Designing a nanobody against a Moraxella DUF5666 protein

The target is a DUF5666 domain-containing protein from Moraxella, with this sequence: MSVTNAPKPTEQATIDTAQPSKVAPSEPSVFVVYSTNRRAEGNAALYTGTLNAKNGCLYIDDLLIVVTGLYVDWQNEPFWIGNNHGEKFALGDKVSVGGSQSNYDGYLANNIINIPNCKAEKVWLTIGIDKSFL

The starting binder is a nanobody, numbered sequentially along its chain: QVQLVETGGGLVQPGGSLRLSCTASGYTLSNYYSNWVRQAPGKGLEWLSGIFPVSGSAYYVDSVKGRFTISRDNAKNTLYLQMNSLQPDDTAVYFCARVAPGEGKPQGFDYWGQGTQVTVSS

Here is the predicted structure of the unmutated complex.
Amino acid sequence: MSVTNAPKPTEQATIDTAQPSKVAPSEPSVFVVYSTNRRAEGNAALYTGTLNAKNGCLYIDDLLIVVTGLYVDWQNEPFWIGNNHGEKFALGDKVSVGGSQSNYDGYLANNIINIPNCKAEKVWLTIGIDKSFL
Amino acid sequence: QVQLVETGGGLVQPGGSLRLSCTASGYTLSNYYSNWVRQAPGKGLEWLSGIFPVSGSAYYVDSVKGRFTISRDNAKNTLYLQMNSLQPDDTAVYFCARVAPGEGKPQGFDYWGQGTQVTVSS
Repeated sequence: MSVTNAPKPTEQATIDTAQPSKVAPSEPSVFVVYSTNRRAEGNAALYTGTLNAKNGCLYIDDLLIVVTGLYVDWQNEPFWIGNNHGEKFALGDKVSVGGSQSNYDGYLANNIINIPNCKAEKVWLTIGIDKSFL
Repeated sequence: QVQLVETGGGLVQPGGSLRLSCTASGYTLSNYYSNWVRQAPGKGLEWLSGIFPVSGSAYYVDSVKGRFTISRDNAKNTLYLQMNSLQPDDTAVYFCARVAPGEGKPQGFDYWGQGTQVTVSS
């Protein structure tokens, strides 16, 4: 169903923010970084941590989220990020993400479609997201 | 003791199909992030697909999307990989693997099987 990533700047799902969620009340726009880098090496790791925003960008703990797969959808304002099974997550939620940790380097930057304003040292290259299993 | 056993590999012609099975023992499969990976001759491990516990959300590397399907049968404690439209580049040893639980740091595989050979050749 969600085989298409929503085009980031123009196509947002219609979202009813009344669902019982941990959506932050200030609702500033949260920038979700997206990359075309689809190399398979390293996509097998799992990270469990807390979604948060820093300098306008989405992080899990201290790792900048970089979406690299077609199975993660999001909306920048009001913010949510979710999987293709209809589950949506908000800032402050503990989630598990599949993928790999990487440094924010020139190779990664050359593969980013929507260049971020935020500074990052380390990233999580994210192919999937789900609620925490812990 | 945790054990994973892959079966279902073999020789198949280009365009053919195979279904791999991975039977888990010593733990409940659906409580863990489960994955299929492969290793082609002379290459490193390539992650192909994963299936999250609970929700069963499935994810694929682009090169196999639409051709491969990961699934599980919780009653049989078994993970599957249905592989269609196989090509010579799919020749590899295929492994199923479980990811260790944890938070606050990256978690990798803690158990995998011996692997099953898939050879695609005319």

Every structure here is a computed model, and every binding outcome is a prediction rather than a measurement.

What would you predict for target engagement when Tyr59Leu is made in the binder's CDR2 loop? Probably stronger engagement. Leucine lies against the target's Tyr71, Ile127 and Gly128, just as tyrosine does, so a smaller aliphatic side chain may simply fit this nonpolar patch better. The variant becomes the template, the best design so far, on which the next swap is made.

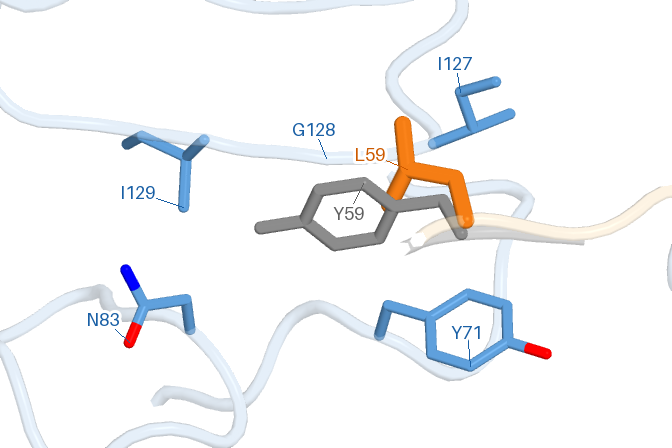
Tyr59Leu beside target Tyr71, Ile127 and Gly128, with the old side chain gray, the new one orange and target residues blue. Dashes in these pictures mark polar contacts in a single prediction; the text follows the consensus of the predictions, so the two can differ.

Is the Ser57Asn variant, also in CDR2, predicted to be the better binder? Yes, predicted better. Serine only grazes the target's Asn83, Asn84 and His85, whereas asparagine rests on His85 and hydrogen-bonds to it and to target Asp130. The longer amide seems to reach polar partners that the hydroxyl holds loosely at best. Asn57 joins the template.

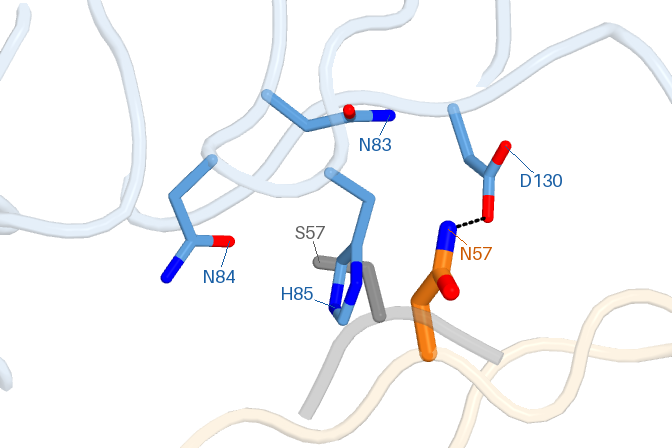
Ser57Asn with target Asn83, Asn84, His85 and Asp130.

With Gln107Val in CDR3, does the binder become less sticky toward the target? Yes, it is predicted to be less sticky. Either residue forms a backbone hydrogen bond with target Leu46, so the local contacts do not explain the decline, though farther away binder Phe52 loses touch with target Phe133. The template keeps Gln107.

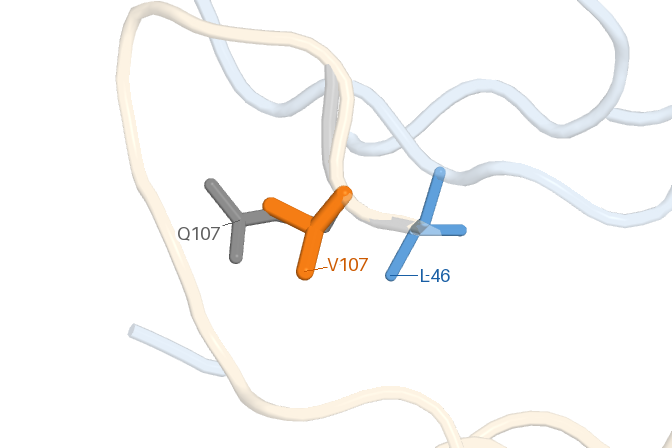
Gln107Val next to target Leu46.

What should Gly56Leu, in CDR2, do to engagement? Probably weaken it greatly. Glycine has no lasting contact with the target, and leucine merely brushes target His85. Binder Val54 gains contact with target Lys131, but binder Asn57 loses its hydrogen bond to target Asp130. With its present neighbors, the loop may have trouble accommodating a bulky residue, and the swap is set aside.

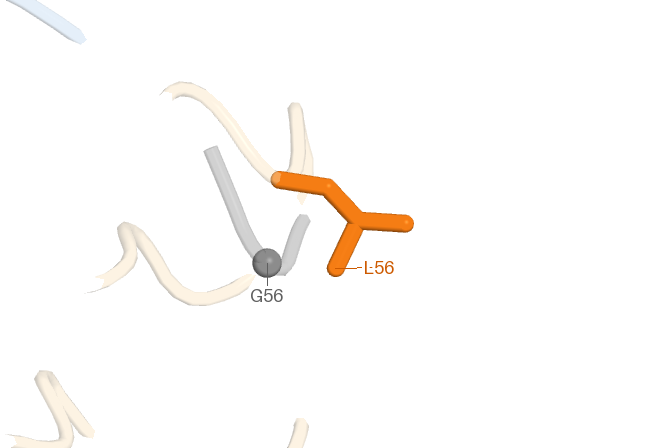
Gly56Leu, with no target residue near enough to be drawn.

Does Glu103Thr, in CDR3, make a better binder? No, it is predicted worse. Glutamate touches the target's Lys94 and Leu134 and forms a salt bridge with the lysine. Threonine keeps those neighbors and adds target Thr48, but cannot pair charges, and binder Phe52 parts from target Phe133. The new contact apparently fails to repay these losses, so Glu103 stays.

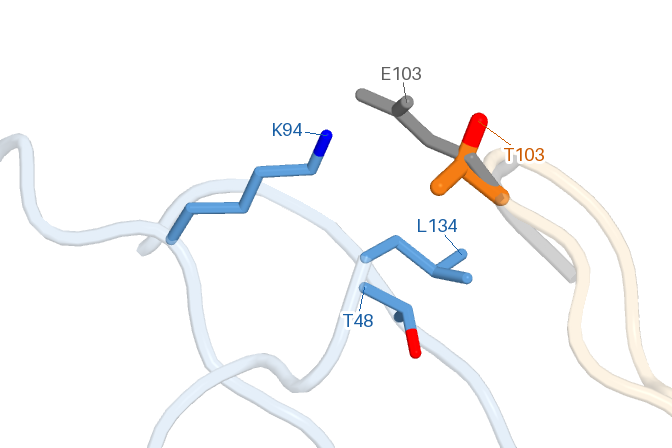
Glu103Thr among target Thr48, Lys94 and Leu134.

Can you tell whether Pro106Phe, in CDR3, leaves the binder less sticky? Yes, far less sticky in the prediction. Proline nestles against the target's Tyr47, Gln101 and Trp124, and phenylalanine gives up Tyr47. A compact ring that also restrains the backbone probably suits this aromatic surface better than a large projecting one. The template is unchanged.

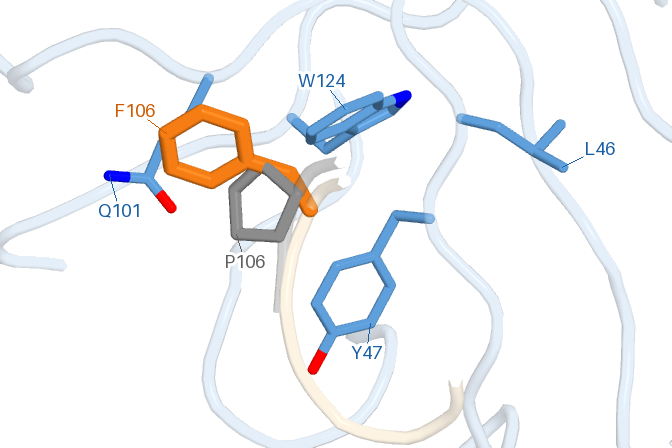
Pro106Phe with target Leu46, Tyr47, Gln101 and Trp124.

And what consequence do you expect from Pro106Leu? Probably much weaker engagement. Of proline's partners on the target, leucine retains only Trp124, losing Tyr47 and Gln101. An aromatic and an aliphatic replacement both fare badly, which suggests that proline's shape matters more than greasiness alone. Pro106 remains.

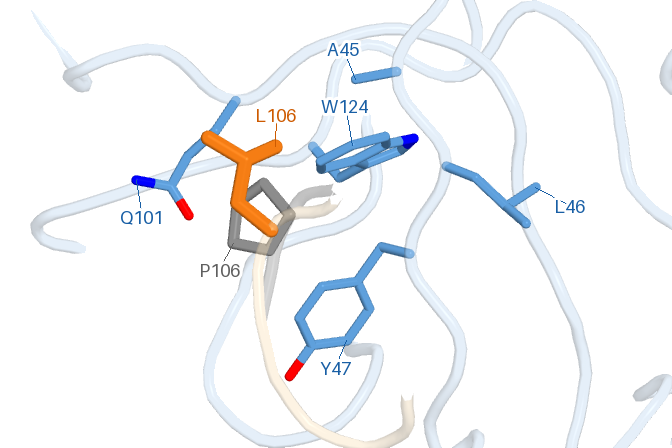
Pro106Leu near target Tyr47, Gln101 and Trp124.

Is a variant combining Val54Gly in CDR2 with Glu103Thr in CDR3 the better binder? No, predicted comparable. Gly54 keeps only a trace of valine's contact with target Phe133, which gains binder Asn31 as a partner and loses binder Phe52. Thr103 touches target Lys94, without glutamate's salt bridge or its contact with target Leu134. Since Glu103Thr alone is unfavorable on this template, Val54Gly appears to offset it. The pair is not adopted.

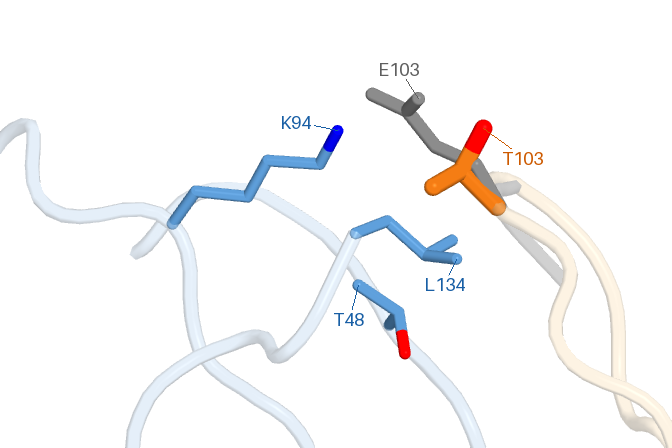
The Glu103Thr swap of the pair, with target Thr48, Lys94 and Leu134.

With Phe109Leu, toward the end of CDR3, does the binder lose stickiness? No, it is predicted to become stickier. Both side chains sit against target Ala44, and binder Pro101 and Glu103 actually lose contact with target Leu134. Leucine may be easier to fit beside the alanine, but the contacts offer no clear reason for the gain. Leu109 enters the template.

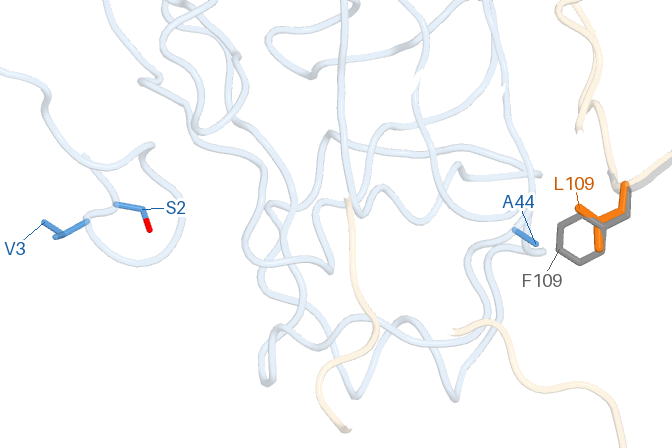
Phe109Leu with target Ser2, Val3 and Ala44.

How will engagement respond to Asn35Phe, in CDR1? It probably weakens. Asparagine hardly reaches target Ala44, while phenylalanine presses on both Ala44 and Ala45, and binder Gln107 gains hydrogen bonds to target Thr48. Yet binder Leu109 loses its place on Ala44. The ring may be crowding an occupied spot, so added contacts need not mean a better fit. The template keeps Asn35.

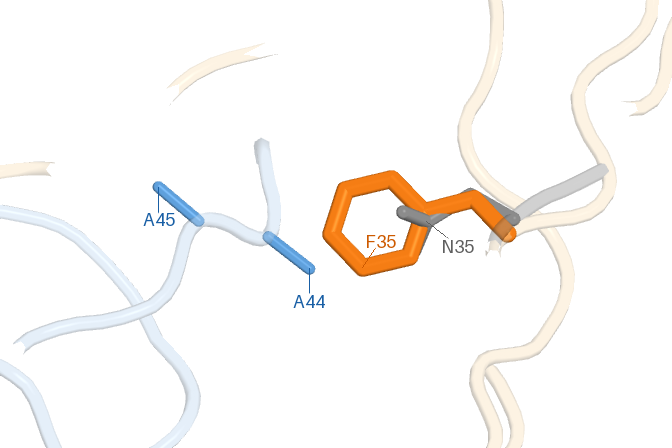
Asn35Phe beside target Ala44 and Ala45.

Should we expect a better binder from Gly102Ser, in CDR3? No, the prediction is comparable. Glycine skims target Thr48, and serine skims both Thr48 and Leu134. Elsewhere, binder Pro101 gains contact with target Leu46 and Leu134, while binder Gly104 loses a backbone hydrogen bond to target Tyr47. Such gains and losses may roughly cancel, and Gly102 stays.

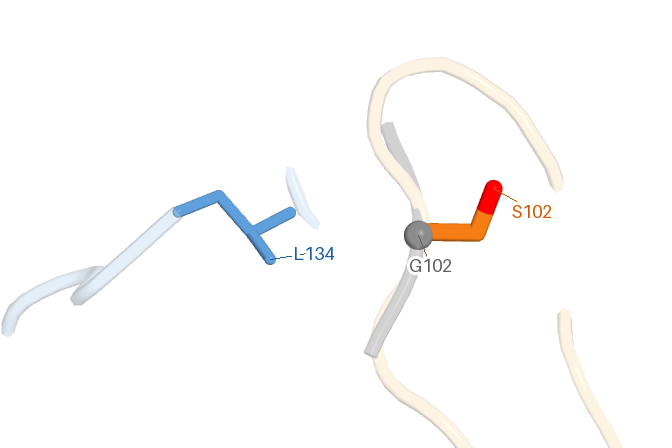
Gly102Ser near target Leu134.

Would you say that Leu59Glu, in CDR2, makes the binder less sticky? Yes, much less sticky, by prediction. Glutamate still touches target Tyr71 and forms a hydrogen bond to the backbone of target Gly128, but gives up leucine's close fit against target Ile127 and Gly128. Placing a charge on this nonpolar patch likely costs more in lost hydration than the bond returns. Leu59 is retained.

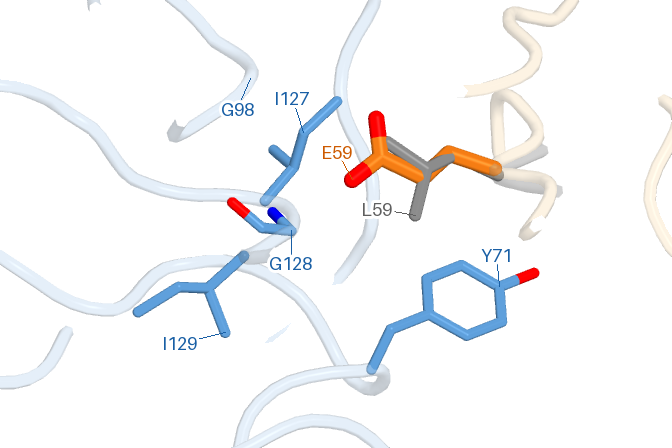
Leu59Glu with target Tyr71, Ile127 and Gly128.

What do you predict for engagement with Glu103Val, in CDR3? Probably no real change. Valine gives up the salt bridge to target Lys94 but stays against that residue and target Thr48, and adds target Leu134. The charge pair therefore looks dispensable. Valine's nonpolar surface may compensate better than threonine's, although the two are tried on different templates. Glu103 stays.

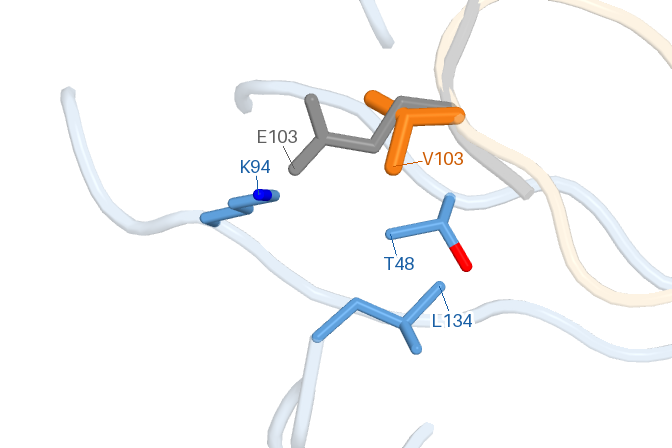
Glu103Val among target Thr48, Lys94 and Leu134.

Is the Gly104Leu variant, one residue along, predicted to bind better? No, predicted worse. Glycine's backbone hydrogen-bonds to the target's Tyr47 and Thr48, and with leucine those bonds give way to glancing contact. Having no side chain probably lets CDR3 lie close along this target strand. The template keeps Gly104.

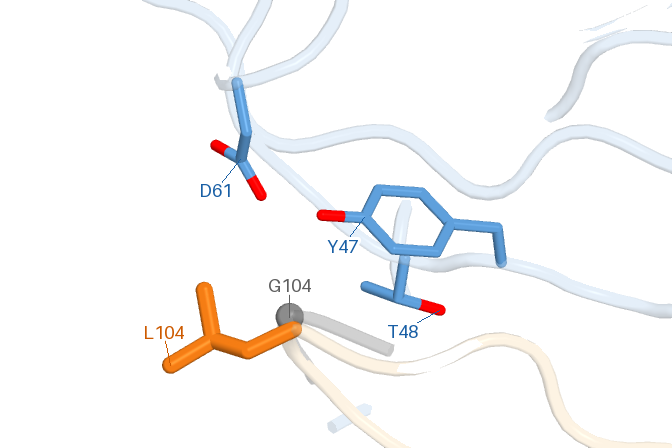
Gly104Leu with target Tyr47, Thr48 and Asp61.

With Val99Leu, near the start of CDR3, does stickiness fall? Yes, it is predicted to fall sharply. Valine lightly touches the target's Ala44 and Leu46, while leucine bears on Ala45 and Leu46. Meanwhile binder Phe52 loses target Gly128, and binder Lys65 loses target Tyr71. The longer side chain may act as a wedge that unseats other parts of the interface. Val99 remains.

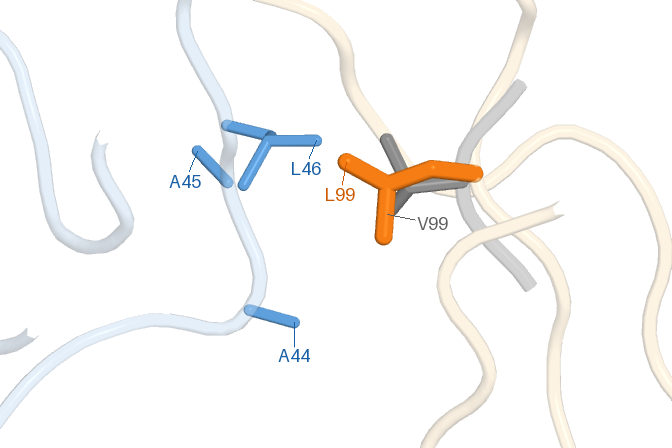
Val99Leu beside target Ala44, Ala45 and Leu46.

What happens to engagement when Val54Gly and Gly56Leu are made together in CDR2? It probably strengthens. Position 54 trades valine's contact with target Phe133 for a backbone hydrogen bond to target Lys131, and position 56, previously without a steady partner, bonds through its backbone to target His85. Binder Asn57 exchanges its hydrogen bonds to target His85 and Asp130 for bonding to the backbone of target Ile129, while binder Asn31 meets Phe133.

Recall that Gly56Leu alone is strongly unfavorable on an earlier template. Glycine at 54 may supply the flexibility that the loop needs to accept leucine at 56, but the credit belongs to the pair, and both enter the template.

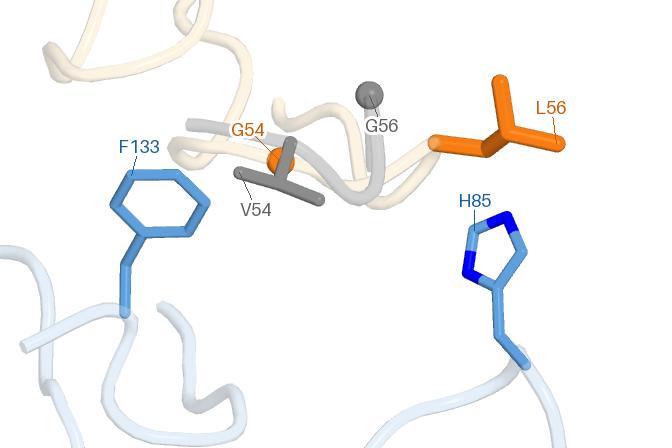
Val54Gly and Gly56Leu with target His85 and Phe133.

Is Asn57Arg, in the same loop, predicted to give the better binder? No, predicted worse. Arginine stays against the target's His85 and Asp130 but lacks asparagine's contact with target Asn83 and its bond to target Ile129. No salt bridge to Asp130 appears, and binder Gly54 loses its bond to target Lys131. The long side chain probably disturbs the seating of the loop, so Asn57 stays.

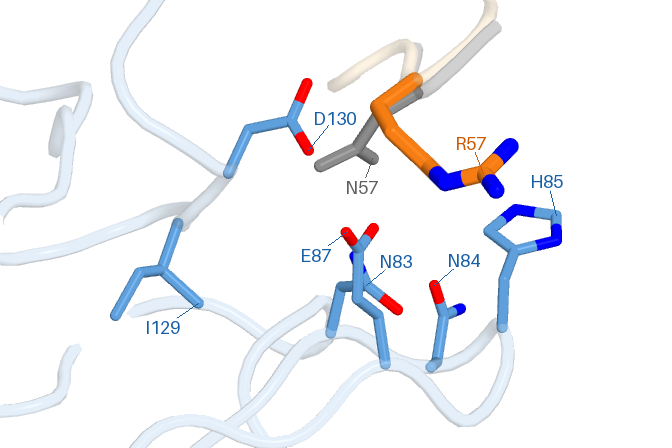
Asn57Arg with target Asn83, His85, Ile129 and Asp130.

The best design overall carries Val54Gly, Gly56Leu, Ser57Asn, Tyr59Leu and Phe109Leu. It is predicted to be a far better binder than the starting nanobody, and its interface is modeled with confidence. Its sequence is: QVQLVETGGGLVQPGGSLRLSCTASGYTLSNYYSNWVRQAPGKGLEWLSGIFPGSLNALYVDSVKGRFTISRDNAKNTLYLQMNSLQPDDTAVYFCARVAPGEGKPQGLDYWGQGTQVTVSS

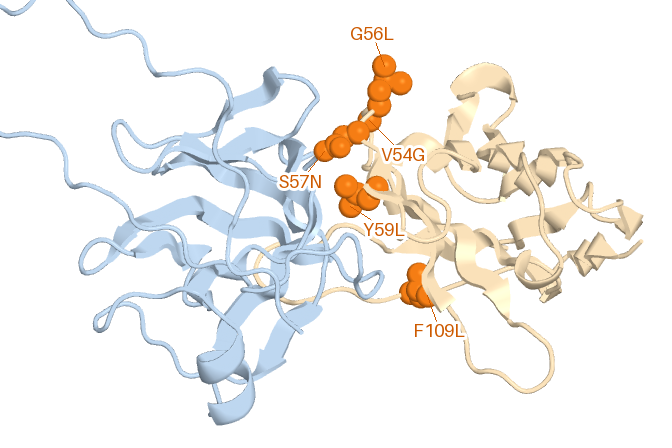
The whole final complex, with the target pale blue, the binder pale orange and the side chains that differ from the start as orange spheres.

So what does this target want from a binder? In CDR2, the predictions favor leucine at 59 against target Tyr71 and Ile127, a modest amide at 57 beside target His85 and Asp130, and glycine at 54 paired with leucine at 56, both bonding through the backbone. The binder's aromatic Tyr33, Trp47 and Phe52 together cover target Ala44, Leu46, Ile127 and Gly128, though no variant tests them.

In CDR3, the predictions favor glycine at 104 along the target strand at Thr48, proline at 106 against target Tyr47 and Trp124, glutamine over valine at 107, and leucine over phenylalanine at 109. There is some latitude at 102, which accepts serine, and at 103, which accepts valine. They disfavor a negative charge at 59, arginine at 57, extra bulk at 35, 99, 104 or 106, and either Glu103Thr or Gly56Leu on its own. Overall, they favor compact side chains and loops whose backbones can lie close to the target.